Biochemist: The target is a DUF1642 domain-containing protein, with this sequence: MKLSDLKTGMWAKTRDGCMYLVLRDHVSIGDGIFIDNSGFLKFKNYNDEMIDVDSTEYDIIEVFIPYLDTYTLNGDVLTSIWKRKQKPELTPFEKEFLKALKPEYRNGWIARDKGGDLYAYDREPIKNELGWVSRYCYKISDFANFPLFSRESFTWCQWEDEEPWYIPDLLKEV

The starting minibinder is: PRRDREPYAMTLILELDEDGNILRVIIELSEEGGSHSAAEIARIALEALRAEQNNDVERLREIARENGVPLKEVVVN

A model of the two together, with the target as the first chain:
């Protein structure tokens, strides 16, 4: 989902947890705004990825639509239609494992196929019906017998993910 | 809190077709001379959007009147 997909009447959640009403095609100020009880966030401060150019706390992390024809502020009136993929918190083992990969895979992607097998890829893989396809892959799940590698390792990397995980981003300290 | 917390001037623009149906509601905001807080603008906007969705011209006129918001009605050919 891009900033250009947002429409008036949608709601957006910022990284700091605040909820904003989207006003775009129904507002004449700028390219659009996010509005809540305390103020405005202007679309001009966002890139097309819905990232605030100055402050990460205002990055859009989730977008909602009203459930049916209700604009009331009652509890469960919003339906989530998009959520930003969040970087997992790696265990010390997971960090060291990824750092120990050969450079071509350490600078690549990790993803899990439908059968539950975990692979690293040297080029961004494309998801099909059963798994991920790339030029070369390295089967990570073959290390399940090492003392610190467990079924609980890399559980955040799931077949249901729409995109593969870029390993350099996972290892970036921020 | 956000940096843009001051009142804005708000006008509602009602675009109608030739049959009197709502094509859309435009919320015009100006940074000068405002009398409505962000909270009031958000509430009025939500009510106006609901009236638009229901094609309820009379409700939109009522919303504008009750909140002291100018309403401009325009027929679009």
């Amino acid at each position: 989902m891009k900033l250009s997909d947002l429409k008036t009447g949608m709601w957006a959640k910022t990284r700091d947890g605040c909820m904003y009403l989207v006003l775009r095609d129904h507002v004449s100020i700028g390219d659009g705004i996010f509005i809540d009880n305390s103020g405005f966030l202007k679309f001009k401060n966002y890139n097309d990825e819905m990232i605030d150019v100055d402050s990460t706390e205002y990055d859009i992390i989730e977008v909602f639509i009203p459930y049916l024809d209700t604009y009331t502020l009652n509890g469960d009136v919003l339906t989530s239609i998009w959520k930003r993929k969040q970087k997992p918190e790696l265990t010390p083992f997971e960090k060291e494992f990824l750092k120990a990969l050969k450079p071509e895979y350490r600078n690549g992607w990790i993803a899990r196929d439908k059968g539950g097998d975990l692979y690293a890829y040297d080029r961004e893989p494309i998801k099909n019906e059963l798994g991920w396809v790339s030029r070369y892959c390295y089967k990570i799940s073959d290390f399940a017998n090492f003392p610190l590698f467990s079924r609980e390792s890399f559980t955040w990397c799931q077949w249901e993910d729409e995109e593969p995980w870029y390993i350099p981003d996972l290892l970036k300290e921020v | 809190p956000r940096r843009d917390r001051e009142p804005y001037a708000m006008t509602l623009i009602l675009e109608l077709d030739e049959d009197g149906n709502i094509l859309r509601v435009i919320i015009e905001l100006s940074e000068e001379g405002g009398s409505h807080s962000a909270a009031e603008i958000a509430r009025i906007a939500l009510e106006a959007l609901r009236a638009e969705q229901n094609n309820d011209v009379e409700r939109l006129r009522e919303i504008a009147r009750e909140n002291g918001v100018p309403l401009k009605e325009v027929v679009v050919n």

Structural biologist: All the structures and outcomes here come from comparing computed predictions, and none is measured.

Biochemist: In the first round, how does changing the binder's leucine 49 to glutamate affect affinity?

Structural biologist: It is predicted to lower it. Leu49, on the binder's first helix, rests against the target's Thr8, His26 and Tyr71. With glutamate, the binder cannot be placed reliably on the target, perhaps because a charge is costly to bury there. The starting design remains the current lead.

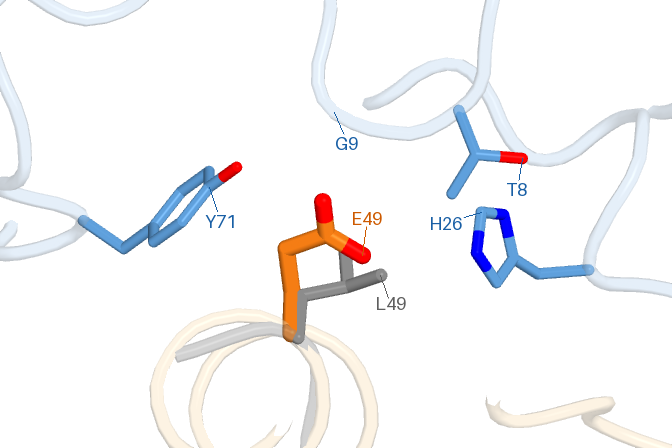
Leucine 49 to glutamate, overlaid on the earlier pose near target Thr8, His26 and Tyr71, with the old side chain gray, the new one orange and target residues blue. Here and below, any dashes link polar atoms that lie close in one sampled model; the text counts only contacts that most of the models share.

Biochemist: Is the binder worse than the current lead after alanine 38 to methionine?

Structural biologist: No, it should bind about the same. Ala38, on that helix, touches target Ile35, Gly39 and Phe40. Methionine trades Ile35 for target Ser38, and binder Ala39 gains a backbone hydrogen bond with target Asn37. The rearrangement brings no clear benefit and is not kept.

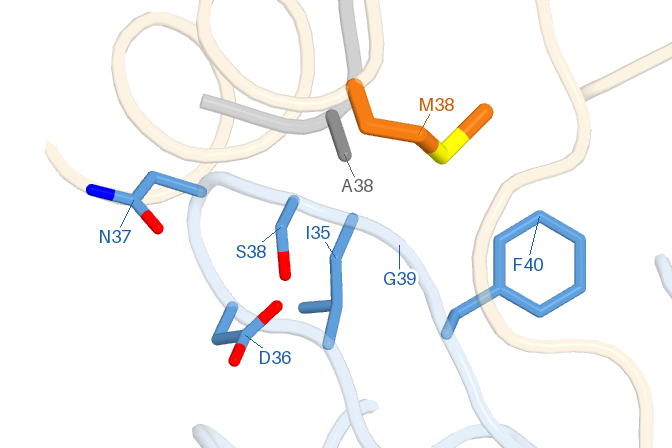
Alanine 38 to methionine, beside target Ile35, Ser38, Gly39 and Phe40.

Biochemist: How does the isoleucine 26 to valine variant bind compared with the current lead?

Structural biologist: About as tightly, by prediction. Ile26, on the binder's second strand, only grazes target His26. Valine settles against that ring, but the two similar side chains seem interchangeable here, and isoleucine stays.

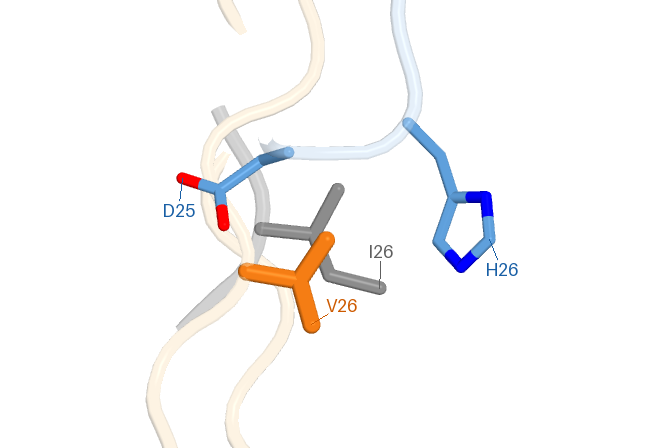
Isoleucine 26 to valine, near target Asp25 and His26.

Biochemist: What's the verdict on arginine 2 to lysine?

Structural biologist: Indifferent, with no real change in computed binding. Arg2, in the binder's opening loop, hovers near target residues including Phe40, Leu41 and Tyr58. Lysine preserves the charge and hydrogen-bonds through its backbone to Tyr58, which is not enough to displace the current lead.

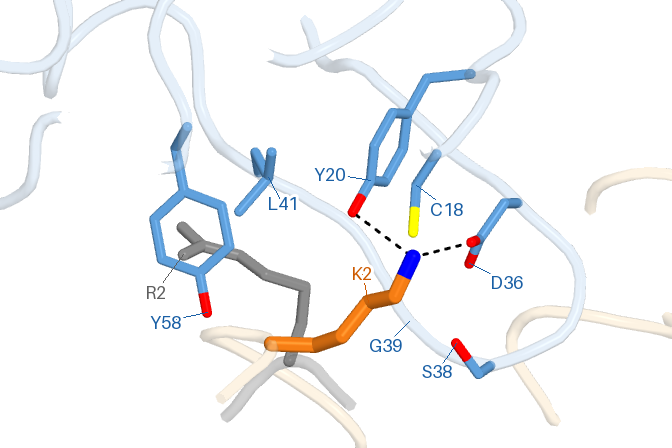
Arginine 2 to lysine, with target Tyr20, Asp36, Leu41 and Tyr58.

Biochemist: Is tyrosine 8 to glutamate, together with alanine 42 to isoleucine, a gain, a loss or neutral?

Structural biologist: Neutral for predicted binding. In the binder's loop, Tyr8 contacts target Ile29 and Phe40, while glutamate retains only Phe40. On the helix, Ile42 keeps alanine's contact with target Ile35 and adds Asp36. Elsewhere, binder Asp4 loses its backbone hydrogen bond with target Phe40. The changes might offset each other, but their effects cannot be separated, and neither is kept.

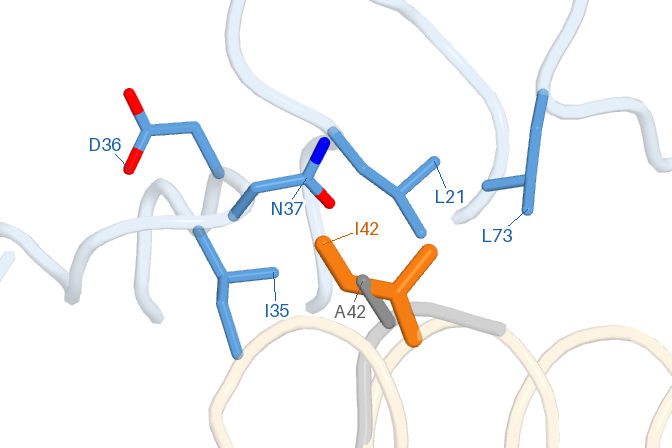
Alanine 42 to isoleucine, among target Leu21, Ile35, Asp36 and Leu73.

Biochemist: What does leucine 49 to proline do to affinity?

Structural biologist: It is expected to lower it, so leucine stays. The contacts with target Thr8, His26 and Tyr71 disappear, and proline makes no lasting ones of its own. It may also distort the helix, but since glutamate fares poorly too, the likely common cause is losing leucine's nonpolar packing.

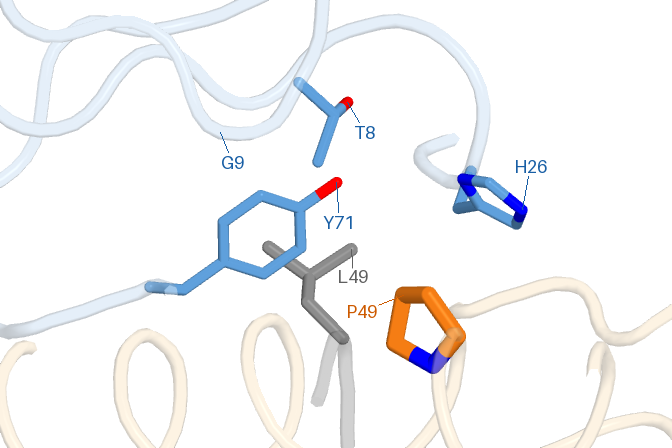
Leucine 49 to proline, near target Thr8, His26 and Tyr71.

Biochemist: Does glutamate 31 to glutamine make a worse binder?

Structural biologist: No, modelled binding is about the same. Glu31, in a binder loop, lies against target Ile29 and forms a salt bridge with target Lys42. Uncharged glutamine holds on to neither, suggesting that the salt bridge contributes little overall. The current lead stands.

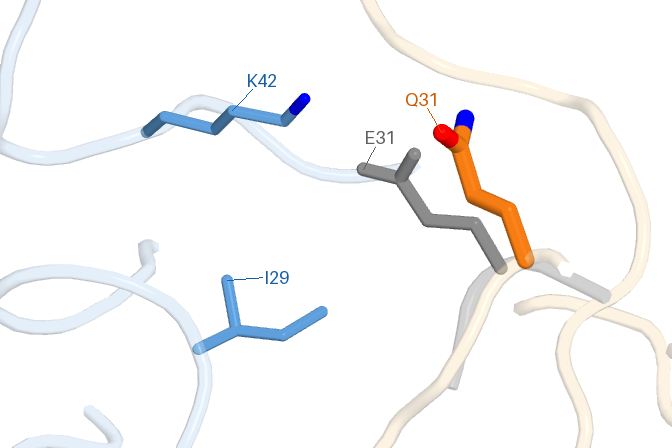
Glutamate 31 to glutamine, with target Ile29 and Lys42.

Biochemist: Tell me how leucine 46 to valine compares with the current lead.

Structural biologist: It is predicted to bind more tightly, and it becomes the current lead. From the binder's helix, Leu46 reaches target Trp11, Leu21 and Tyr71. Valine keeps Tyr71 and exchanges the others for Thr72 and Leu73 in the same target loop. The shorter side chain may let the helix sit more comfortably against that loop.

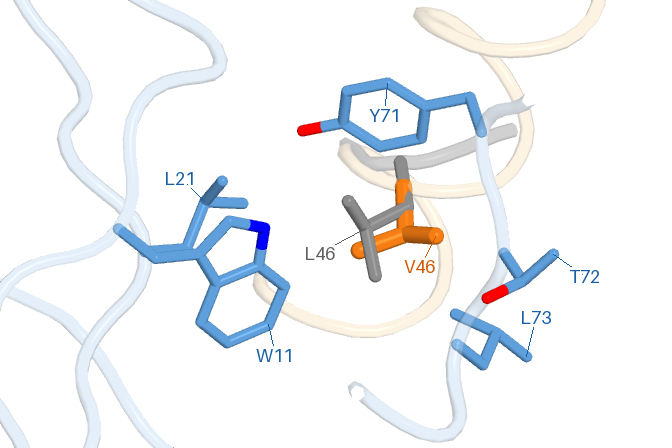
Leucine 46 to valine, among target Trp11, Leu21, Tyr71, Thr72 and Leu73.

Biochemist: And the verdict on leucine 29 to proline?

Structural biologist: Unfavorable, with weaker predicted binding, so it is dropped. In the current lead, Leu29 on the second strand contacts target Val27 and Ile29, and its backbone hydrogen-bonds to target Ser28. Proline merely brushes target Ile29 and Ile33. It lacks a backbone amide hydrogen and fits strands poorly, which could unsettle the pose. Farther away, binder Arg3 loses its salt bridge with target Asp36, and binder Asp4 its backbone bond with target Phe40.

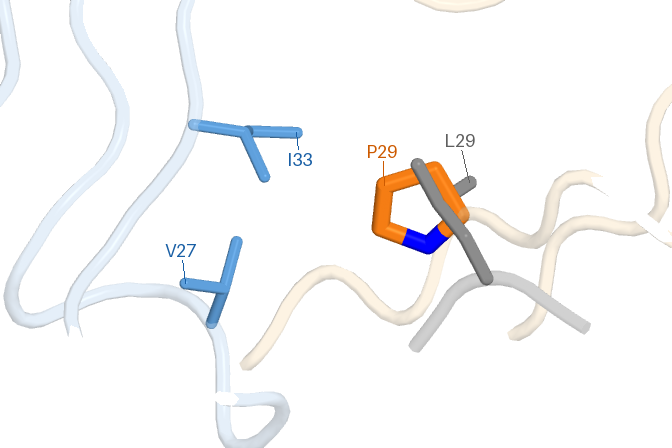
Leucine 29 to proline, with the old binder overlaid on the new pose near target Val27 and Ile33.

Biochemist: Would you call tyrosine 8 to leucine a gain, a loss or neutral?

Structural biologist: A predicted gain, and it joins Val46 in the current lead. Tyrosine touches target Ile29 and Phe40, whereas leucine touches just Phe40, and binder Leu29 now meets target Ile33. Some polar contacts go, including the salt bridge from binder Asp4 to target Lys42. A smaller nonpolar side chain may suit the Phe40 ring, though the contacts alone don't explain the improvement.

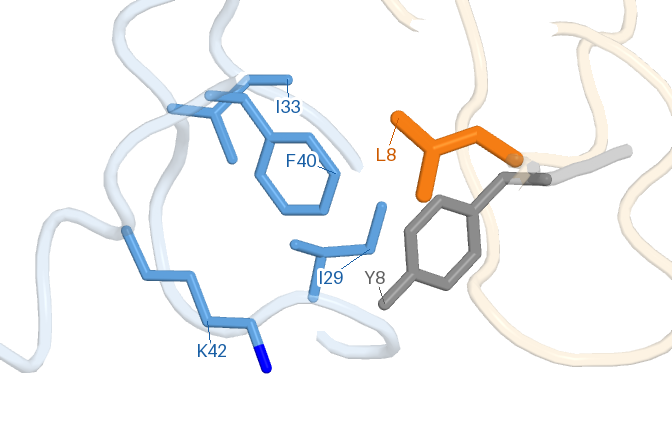
Tyrosine 8 to leucine, with target Ile29, Ile33, Phe40 and Lys42.

Biochemist: How does affinity respond to glutamate 28 to glutamine plus arginine 50 to isoleucine?

Structural biologist: It is predicted to stay much the same. On the binder's strand, Glu28 leans on target His26, while glutamine only skims Val27. On the helix, Arg50 scarcely reaches target Thr72, while isoleucine rests on Tyr71. A loss in one place may balance a gain in the other, and neither change is carried forward.

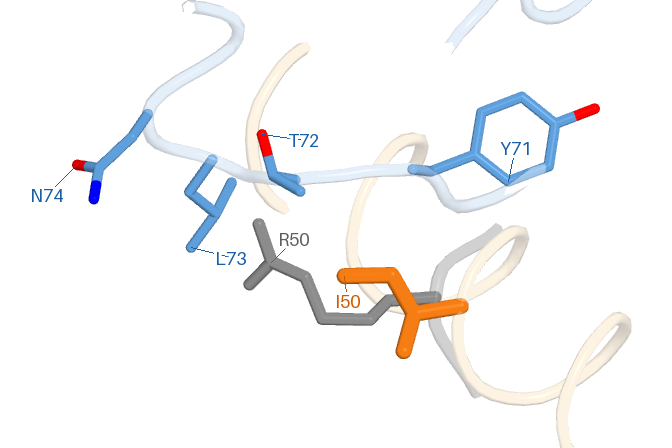
Arginine 50 to isoleucine, beside target Tyr71, Thr72, Leu73 and Asn74.

Biochemist: Is the binder any worse with glutamate 28 to arginine and glutamine 53 to methionine?

Structural biologist: No, its expected binding is similar. Binder Arg28 gives up target His26 for faint contact with Asp25 and Val27. At helix position 53, a glancing touch on target Leu68 becomes one on Thr70. Both positions look peripheral in this round, and the current lead is unchanged.

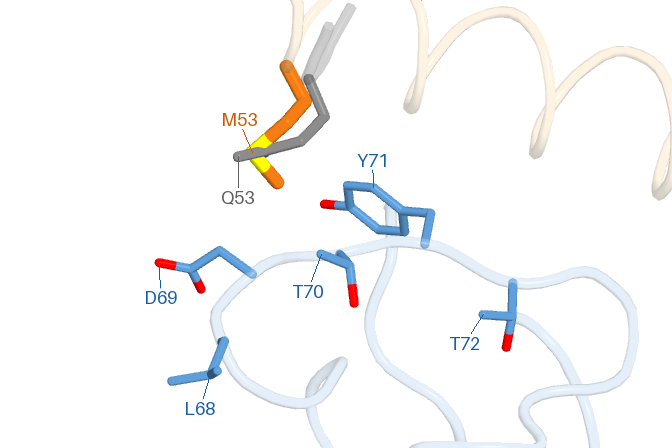
Glutamine 53 to methionine, near target Leu68, Asp69 and Thr70.

Biochemist: How does the proline 1 to arginine variant compare?

Structural biologist: In the predictions it binds just as the current lead does. Binder Pro1 is at the edge of contact with target Tyr58. Arginine lies against that ring and forms a salt bridge with target Asp16, but pinning down a flexible chain end may cost as much as it earns. Proline stays.

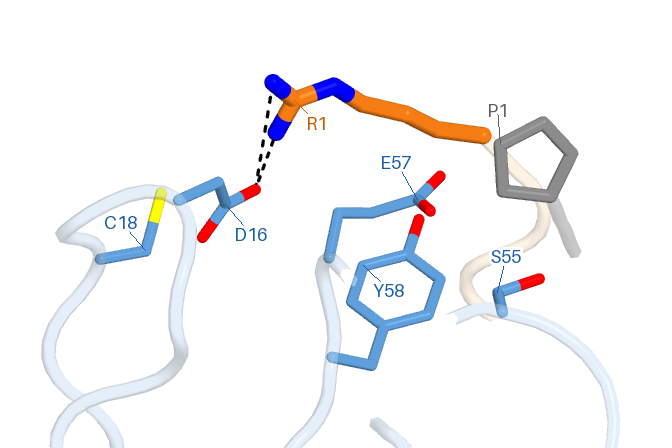
Proline 1 to arginine, with target Asp16 and Tyr58.

Biochemist: What's the verdict on arginine 3 to isoleucine?

Structural biologist: No real change in predicted binding, so it is not adopted. Arg3, in the binder's opening loop, hydrogen-bonds to target Tyr20, pairs with Asp36 and lies along Ser38 through Leu41. Isoleucine retains only the packing with Gly39, Phe40 and Leu41, while binder Asp4 regains its salt bridge with target Lys42. That may compensate, or arginine's polar contacts may be worth little.

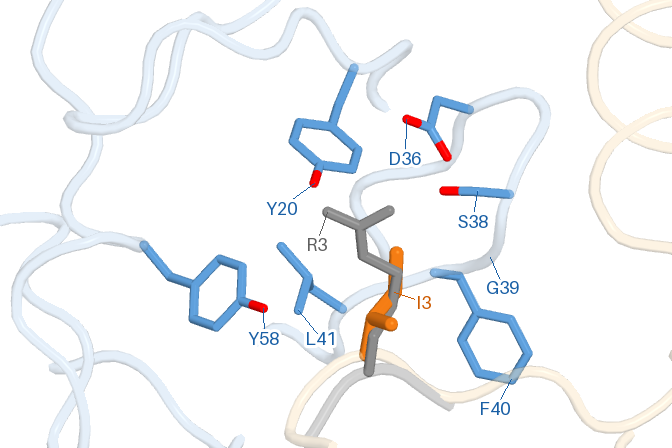
Arginine 3 to isoleucine, among target Tyr20, Asp36, Gly39, Phe40 and Leu41.

Biochemist: Is serine 30 to phenylalanine a gain, a loss or neutral?

Structural biologist: Neutral, as computed. Ser30, on the binder's second strand, has only marginal contact with target Ser28 and Ile29. Phenylalanine rests against Ser28, but a small polar residue presumably offers an aromatic ring little to bury. Serine is retained.

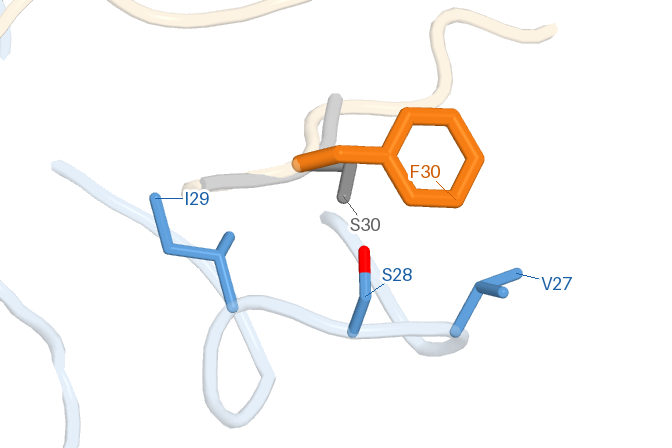
Serine 30 to phenylalanine, beside target Val27, Ser28 and Ile29.

Biochemist: What happens to affinity with isoleucine 41 to valine and alanine 42 to lysine?

Structural biologist: It is predicted to rise, and both helix changes enter the current lead. Each position touches target Ile35 before and after. Lys42 also reaches target Leu21, Asp36 and Leu73, and hydrogen-bonds to Asn37 and the backbone of Leu73. Binder Gln53 gains contact with target Thr70 as well. Lysine's hydrocarbon stem and charged tip plausibly suit this mixed surface, but the changes come together, so the credit belongs to the pair.

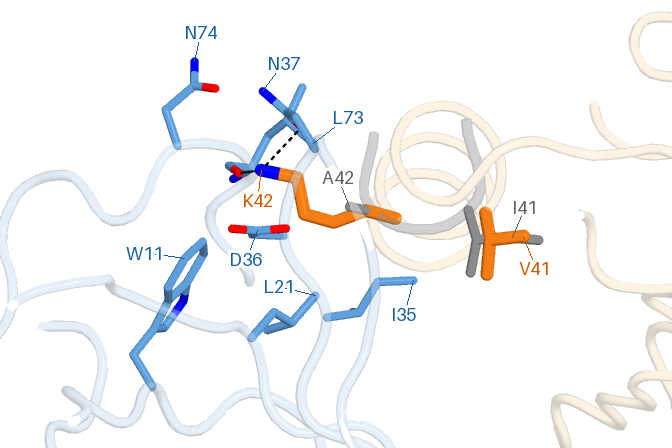
Isoleucine 41 to valine and alanine 42 to lysine, with target Leu21, Ile35, Asp36, Asn37 and Leu73.

Biochemist: Does arginine 24 to tyrosine leave the binder worse than the current lead?

Structural biologist: No, it is modelled to bind about as well. Arg24, on the binder's second strand, hydrogen-bonds to target His26, while tyrosine finds no stable partner. Binder Gln53 loses its hold on target Asp69 and Thr70, but binder Arg3 gains contact with target Ser38 and Gly39, and binder Leu29 with target Leu23. These shifts may even out, and arginine stays.

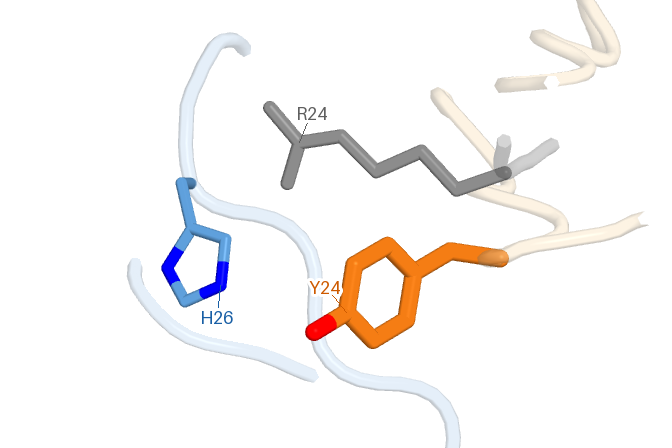
Arginine 24 to tyrosine, near target His26.

Biochemist: Which design comes out best overall?

Structural biologist: The one combining leucine 46 to valine, tyrosine 8 to leucine, isoleucine 41 to valine and alanine 42 to lysine. It is predicted to bind far better than the starting design, and its interface is modelled with confidence. Its sequence is: PRRDREPLAMTLILELDEDGNILRVIIELSEEGGSHSAAEVKRIAVEALRAEQNNDVERLREIARENGVPLKEVVVN

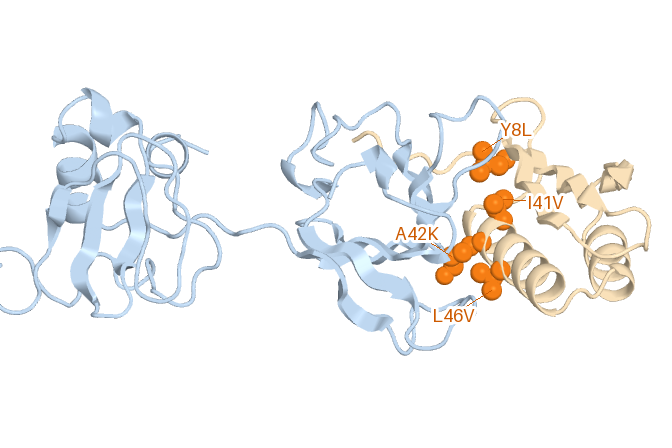
The whole final complex, with the target pale blue, the binder pale orange and the side chains that differ from the start as orange spheres.

Biochemist: So what does this target want from a binder?

Structural biologist: The predictions favor a helix with well-fitted nonpolar side chains: leucine at binder position 49 against target Thr8 and Tyr71, and the smaller valine at 46 against target Tyr71, Thr72 and Leu73. They also favor binder Val41 and Lys42 as a pair over target Ile35, with the lysine reaching hydrogen-bond partners on Asn37 and the Leu73 backbone.

Outside the helix, they prefer leucine to tyrosine at binder position 8, which in the final complex touches target Phe40 and, once again, Ile29. They also support keeping binder Leu29, which ends up against target Ile33.

They argue against glutamate at binder position 49 and against proline at 49 or 29. Adding or removing salt bridges and hydrogen bonds at binder positions 1, 3, 24 and 31 makes little difference to predicted binding, so an extra contact is no guarantee of a better design.